# A nanobody against an SMP-30/gluconolactonase/LRE family protein from Asaia

The starting design is a 122-residue nanobody that sits against a helical stretch of this Asaia protein, using all three CDRs and part of its framework. All structures and binding outcomes here come from computation, and none is an experimental measurement.

Target: MHPALIVVDIANGTQRRILADTIPVMPRRGFLAVLDGRASRYDPDHPTMAQAGANGIGLSADQQTLFWQPLTSRELYSAPTTVLADPKATETEIEFSVKDEGEAGMGDGMATAPDGRLFLTDIERHGILVRAPDGTISVVAHDPRLIAPDGLAYSNNTLYATIGQWSRQPAFHGGVNKEQRPWLLVRIAVPPPAP

Starting nanobody: DVQLVESGGGSVQAGGSLRLSCAASGRTLDISAMAWFRQAPGKEREFVVAIRLRTGKPSYADSVKGRFTISVDNAKDTVYLQMNSLKPEDTAVYYCAALSLRRRTGGRSQYWGLGTQVTVSS

The two are predicted to dock like this:
Amino acid sequence: MHPALIVVDIANGTQRRILADTIPVMPRRGFLAVLDGRASRYDPDHPTMAQAGANGIGLSADQQTLFWQPLTSRELYSAPTTVLADPKATETEIEFSVKDEGEAGMGDGMATAPDGRLFLTDIERHGILVRAPDGTISVVAHDPRLIAPDGLAYSNNTLYATIGQWSRQPAFHGGVNKEQRPWLLVRIAVPPPAP
Amino acid sequence: DVQLVESGGGSVQAGGSLRLSCAASGRTLDISAMAWFRQAPGKEREFVVAIRLRTGKPSYADSVKGRFTISVDNAKDTVYLQMNSLKPEDTAVYYCAALSLRRRTGGRSQYWGLGTQVTVSS
Repeated sequence: MHPALIVVDIANGTQRRILADTIPVMPRRGFLAVLDGRASRYDPDHPTMAQAGANGIGLSADQQTLFWQPLTSRELYSAPTTVLADPKATETEIEFSVKDEGEAGMGDGMATAPDGRLFLTDIERHGILVRAPDGTISVVAHDPRLIAPDGLAYSNNTLYATIGQWSRQPAFHGGVNKEQRPWLLVRIAVPPPAP
Repeated sequence: DVQLVESGGGSVQAGGSLRLSCAASGRTLDISAMAWFRQAPGKEREFVVAIRLRTGKPSYADSVKGRFTISVDNAKDTVYLQMNSLKPEDTAVYYCAALSLRRRTGGRSQYWGLGTQVTVSS
């Protein structure tokens, strides 16, 4: 398995793999997560958690910055879209363009607001985070019923989240399926940006 | 960790030359590539050149190809940027950067210097 970002030119269908097997797209070695009350470990010799590299992806409101997270990680990464989309950019130019935005929880869902806020799922803590334009992270929602939120969308000061419960699948609970019907789509009111 | 110190900046007339240096210290055995970036006032930081230390393979931005040359002195953990045929558009703060090896071992993935000013007068 060789994680990467894939850039596709929609007009002509060509594609490029970038950042392949680099730190910003790879699962974190030795990662230990607490998922729905149980410890889950990525360990290539004795895995209790499937490895997953780059997964969550989001575009800034001005479309100048791509954000992404490896799923088996708590780090948020970003890079300028102009560099990522440039077919002449070399592998090293792209690698140097990546910024480590710091810890942003373990998640795979992202949504952006027009004001520059980035919303992120936080699977371990049953919540939704917000990253302000200055990089400050805070909690928008926390509720025990937010079990592995995975999809996010933002509209009109409201977040919409799908609750997929993937952390309750047998792979995370010793072969026992803990998923409970019904699966949820939730709405979360968010405050407007500070003046 | 790694510290990067740039030197060799200054003022020069258009058509002139400057040689920048970037000395790396600390855990330098983990560095896989080094690069120069630059930032002019009011503009975003832009890529100038990078070099893979293992292979010595350089990559240049189009705007500097044929005028700038990167070189490495592995014995001194130093990279150099020879800048010839300088133009006023080359005026910027030049930053040295280094990448760690691909696998993270508890250190940072990138290191950056504080920059050195290059000014090219017409």

Numbering runs sequentially along each chain, not by an antibody scheme. Target residues are labelled as such, and all others belong to the nanobody.

Target F96 is surrounded by A33, A35, F37, A97, L99 and Q110. F47 rests against target E93, S59 against target T90, and S109 against target I23. R52 forms salt bridges with target E91 and E95, and R102 also pairs with target E91. Each mutant is compared with the parent, meaning the best design so far.

## The pocket around target F96

A33Y/A50R/L99F scores far below the parent. In the parent, A33 and L99 lie against target F96, while A50 grazes it and target T92. The mutant cannot be placed reliably, so its contacts are unknown. Three larger side chains plausibly overfill this space, though none can be singled out.

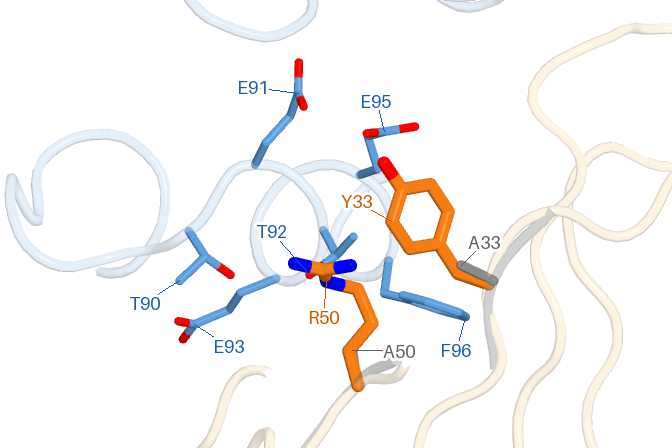
A50R and A33Y overlaid on the parent's pose near target T92, E95 and F96, with old side chains gray, new ones orange and target residues blue. The close-ups each come from a single predicted structure, whose polar contacts are dashed; only those that persist from model to model count as bonds in the text.

With M34L/A35V/R52E, predicted affinity is much lower, and no dependable pose emerges. M34 only brushes target F96, but A35 sits directly against it, where a branched valine may not fit. R52E also gives up the salt bridges to target E91 and E95. These effects cannot be separated here.

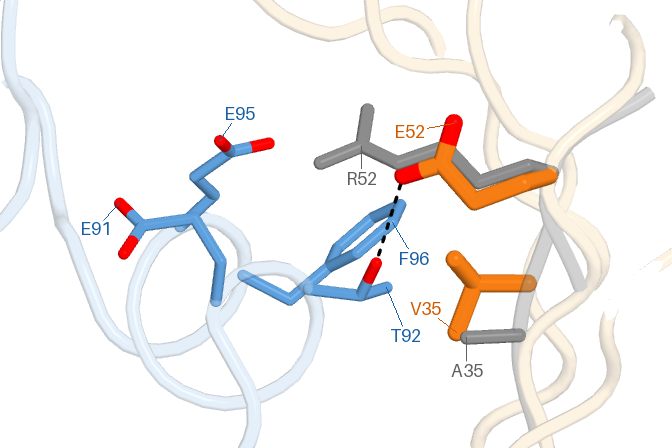
R52E and A35V beside target E91, T92, E95 and F96.

A97Y/L99I ranks far lower too, with its binding mode unresolved. Both original residues touch target F96, and L99 also meets target E95. Tyrosine might occupy room the target's ring needs, while isoleucine reshapes the pocket wall by branching nearer the backbone.

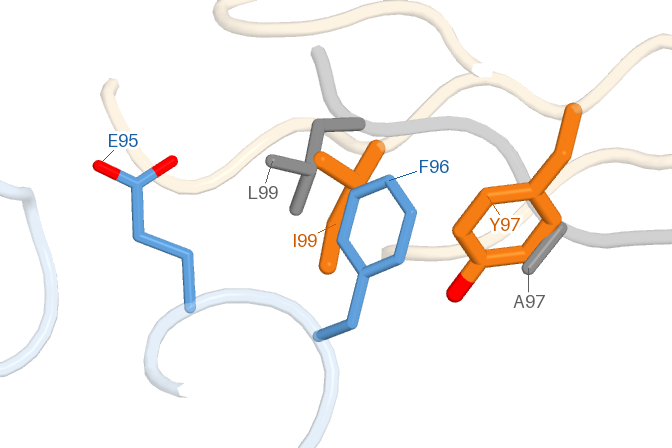
L99I and A97Y next to target E95 and F96.

## CDR3 and CDR2 along the target helix

T105V/Q110V scores above the parent. Q110 hydrogen bonds to the backbone of target E95, F96 and V98. Valine drops those bonds but stays against target F96, suggesting that a compact nonpolar group suits this spot. V105 makes only a glancing contact with target R28, where threonine had no steady partner. Elsewhere, A50 settles against target T92 and F96, and R52 gains a hydrogen bond to target T92. Neither change is tested alone, and both carry forward.

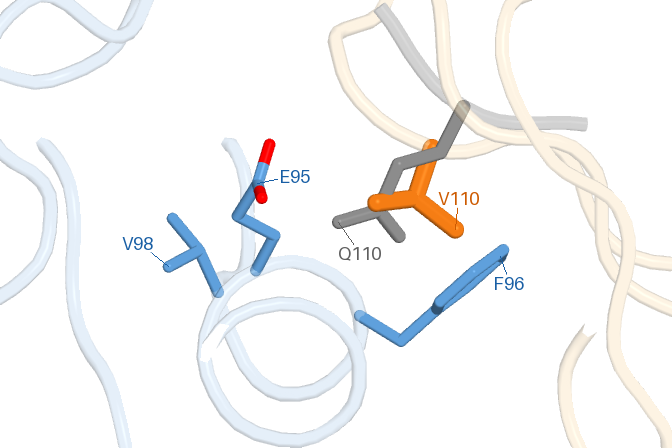
Q110V beside target E95, F96 and V98.

R52K leaves predicted affinity about level. Lysine only skims target T92, losing arginine's hydrogen bond there and its salt bridge to target E95, and A50 loses contact with target F96. Those interactions apparently contribute little on balance. The parent keeps R52.

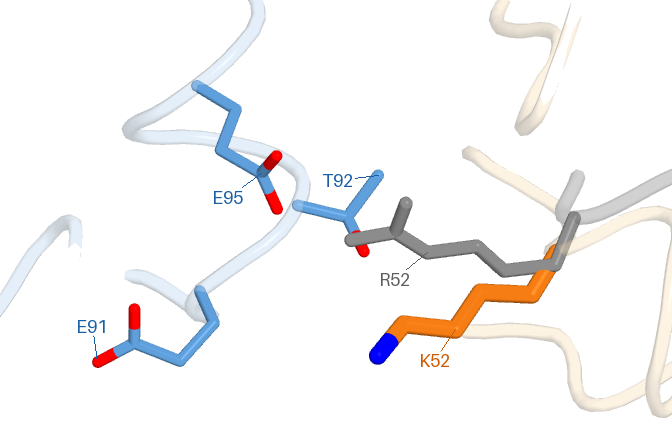
R52K near target E91, T92 and E95.

For S59L/L99F/S109N, the score falls far below the parent's, and the model finds no convincing placement. In this parent, S59 lightly touches target T90 and T92, L99 lies against target E95 and F96, and S109 hydrogen bonds to target D100. L99F has now appeared in two large drops, which hints at crowding, but both mutants carry other changes.

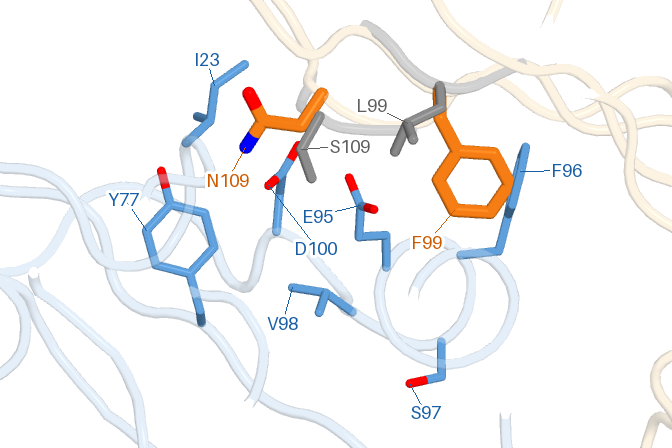
L99F and S109N overlaid on the parent's pose near target E95, F96 and D100.

S32K/R52E/R108H ranks higher. K32 forms a salt bridge with target E95, where serine had no consistent contact. E52 loses arginine's bridge to that glutamate but still hydrogen bonds to target T92, so an acid is acceptable here, at least in this combination.

R108 had been bound to target D100, whereas H108 lies against target I23, P24 and V98. L101 also gains contact with target I23, while R103 loses its salt bridges to target E75 and D100. CDR3 seems to trade charge pairs for nonpolar contact, though the credit cannot be divided among the changes. All three join the parent.

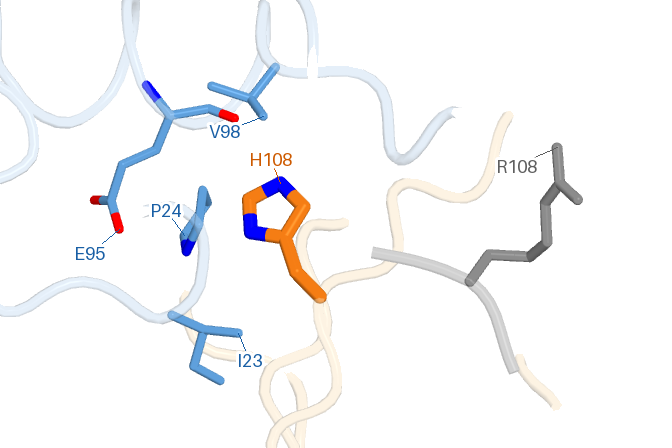
R108H beside target I23, P24, E95 and V98, with the old binder overlaid on the new pose.

S59L/R104K/V110T has much lower predicted affinity and no trustworthy pose. Leucine cannot make S59's side-chain hydrogen bond to target T90, and threonine puts a hydroxyl where V110 meets target F96. Either seems a likelier cause than the conservative change at R104, which hardly reaches target R29.

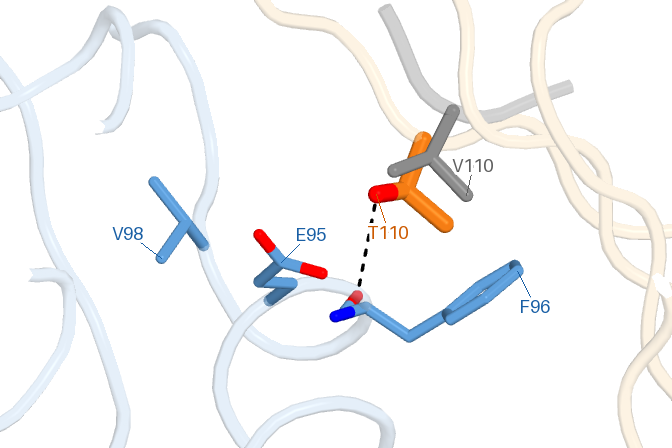
V110T next to target E95, F96 and V98.

A50M/E52T/S59Q comes out far below the parent, and its position on the target is uncertain. A50 fits against target T92 and F96, while E52 and S59 hydrogen bond to target T92 and T90 respectively. Longer side chains at 50 and 59 may hold CDR2 off this surface, and a shorter one at 52 may not reach it.

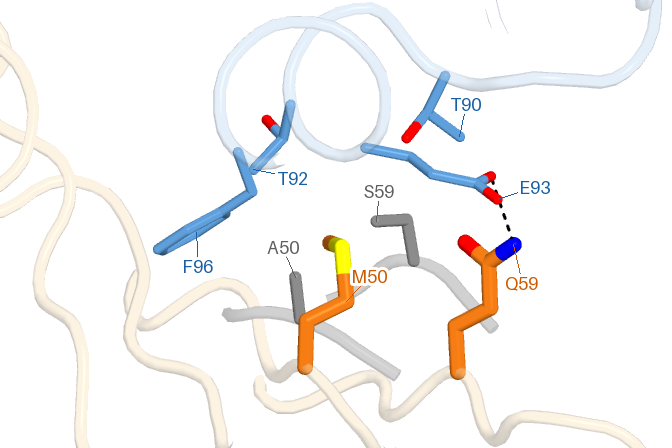
A50M and S59Q near target T90, T92, E93 and F96.

## CDR3 near target I23 and E75

L99I/R103N ranks lower. Isoleucine keeps leucine's contacts with target E95 and F96, and position 103 remains marginal, losing a faint contact with target R29. More happens nearby: L101 and H108 both come away from target I23, although H108 gains a backbone hydrogen bond to target D100. Losing that nonpolar contact may explain the drop, and either change could have shifted the loop.

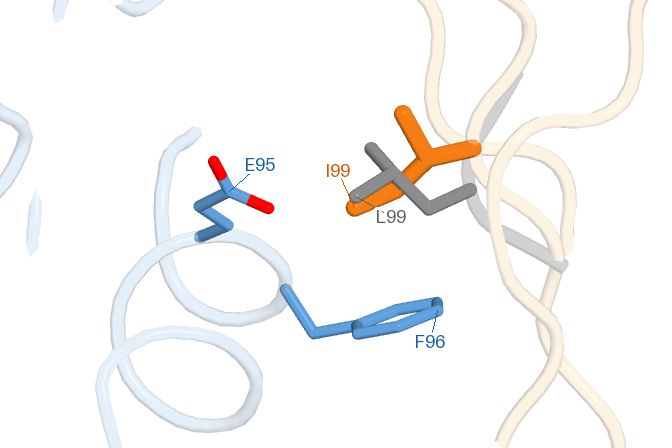
L99I against target E95 and F96.

G107R raises predicted affinity above the parent's. Glycine scarcely touches target I23, whereas arginine reaches target E75 and forms a salt bridge. H108 also gains contact with target E95. This single change earns the credit, probably by pairing with an acid that R103 no longer engages, and it is carried forward.

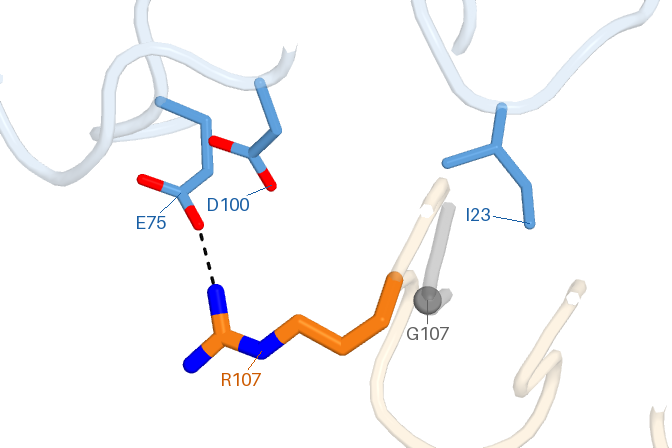
G107R with target I23, E75 and D100.

## CDR1 and the walls and rim of the pocket

L29S scores about the same as the parent. Neither leucine nor serine makes a lasting contact with the target, which fits a position outside the interface. L29 stays.

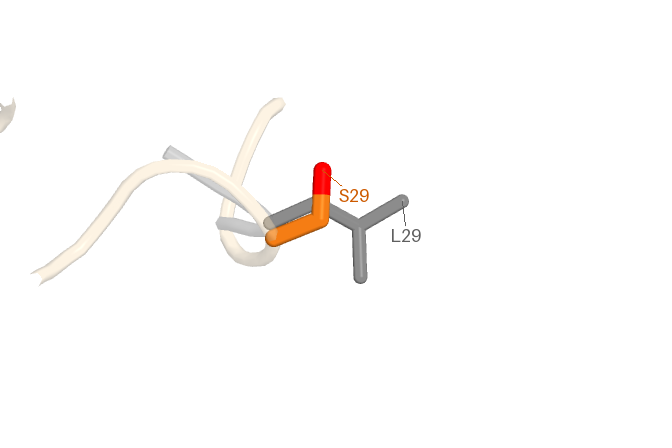
L29S, with no target residue close enough to be drawn.

Predicted affinity is far lower for A33L/S59F. L33 still touches target F96 and adds target T92, while position 59 moves from target T90 to T92. Meanwhile, A50 loses target T92, and framework D62 loses the salt bridge it makes with target K88 in the parent. The bulkier side chains seem to displace existing contacts as they make their own.

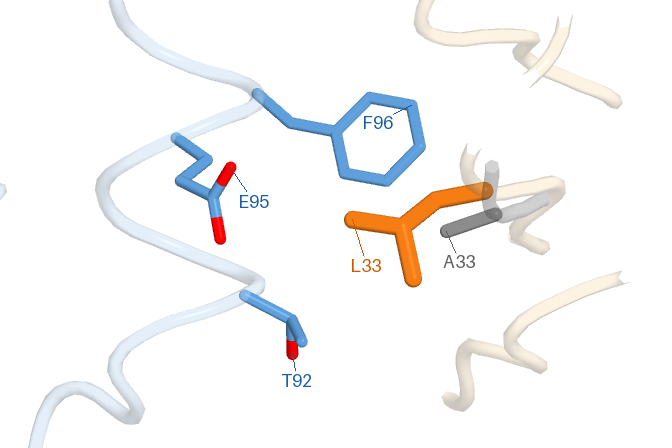
A33L near target T92, E95 and F96.

A35S/A97V/H108N ranks well below the parent, by a large margin. S35 and V97 both still meet target F96, but they bring a hydroxyl and extra bulk into the pocket. H108 contacts target I23, P24, E95 and V98 and hydrogen bonds to the backbone of target E95. Asparagine retains only the contact with target P24. That is the most visible loss, although the pocket changes may also contribute.

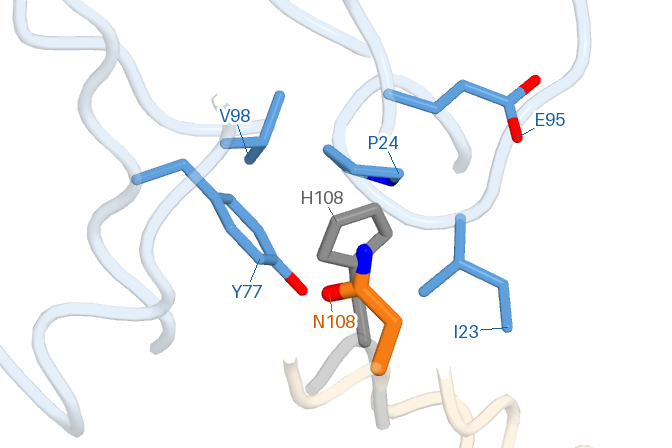
H108N among target I23, P24, Y77, E95 and V98.

K32A/A98W ranks roughly even with the parent. Alanine removes the salt bridge to target E95, so that bridge seems dispensable, unless W98 compensates. Tryptophan only grazes target F96, as alanine did, suggesting that position 98 points away from the pocket. Neither change is kept.

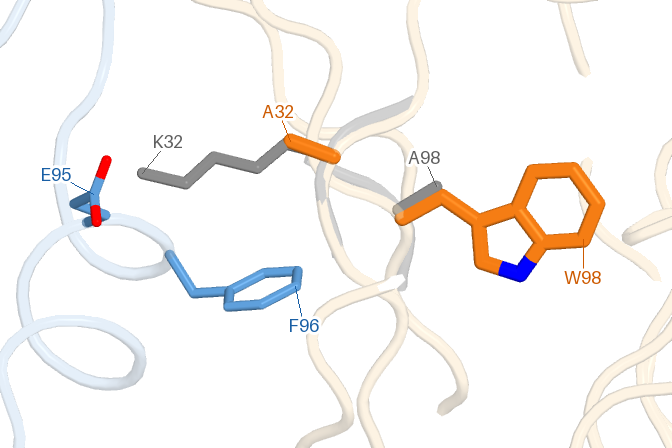
K32A and A98W near target E95 and F96.

R104D makes no appreciable difference to predicted affinity. Neither side chain engages the target steadily, so the reversed charge presumably faces solvent. The parent retains R104.

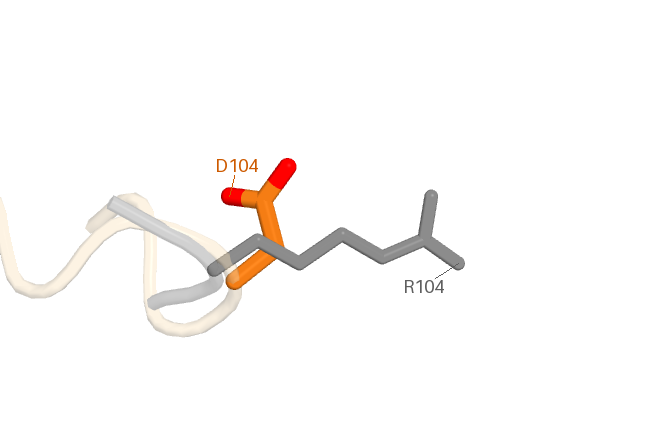
R104D, with no target residue near enough to show.

## The whole interface

The best design is the G107R mutant, which carries S32K/R52E/T105V/G107R/R108H/Q110V relative to the start. It ranks far higher than the starting nanobody, and its interface is predicted with confidence.

Final nanobody: DVQLVESGGGSVQAGGSLRLSCAASGRTLDIKAMAWFRQAPGKEREFVVAIELRTGKPSYADSVKGRFTISVDNAKDTVYLQMNSLKPEDTAVYYCAALSLRRRVGRHSVYWGLGTQVTVSS

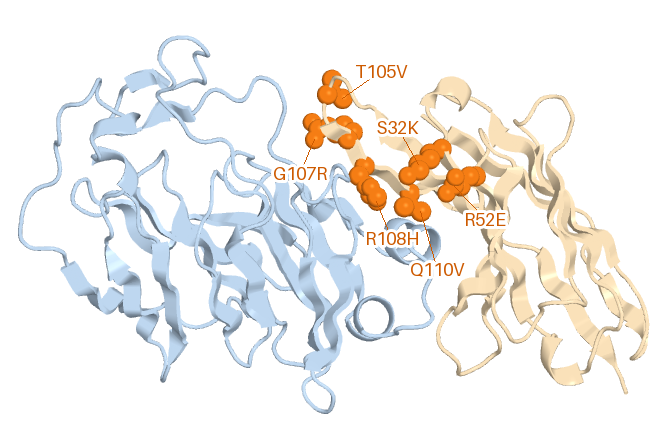
The final complex, with the target pale blue, the nanobody pale orange and side chains that differ from the start as orange spheres.

The predictions favor a snug, nonpolar pocket for target F96, built from small alanines at 33, 35 and 97, together with F37, L99 and V110. Beside it, they favor small residues along CDR2, with A50 against target T92 and S59 against target T90. Framework F47 and D62 extend the interface to target E93 and K88.

On the CDR3 side, the preferred arrangement has L101 and H108 covering target I23, with the histidine ring also spanning target P24, E95 and V98. A long, positive side chain at 107 to reach target E75 is the one gain traced to a single change. Other charges seem to matter less, since positions 32, 52 and 104 accept different ones, and position 29 tolerates a polar residue.

The main thing to avoid is added bulk at 33, 35, 50, 59, 97 or 99. The predictions also lean against isoleucine at 99, hydroxyls at 35 or 110, and asparagine at 108. All of these were tested alongside other changes, so the overall pattern is firmer than the verdict on any one position.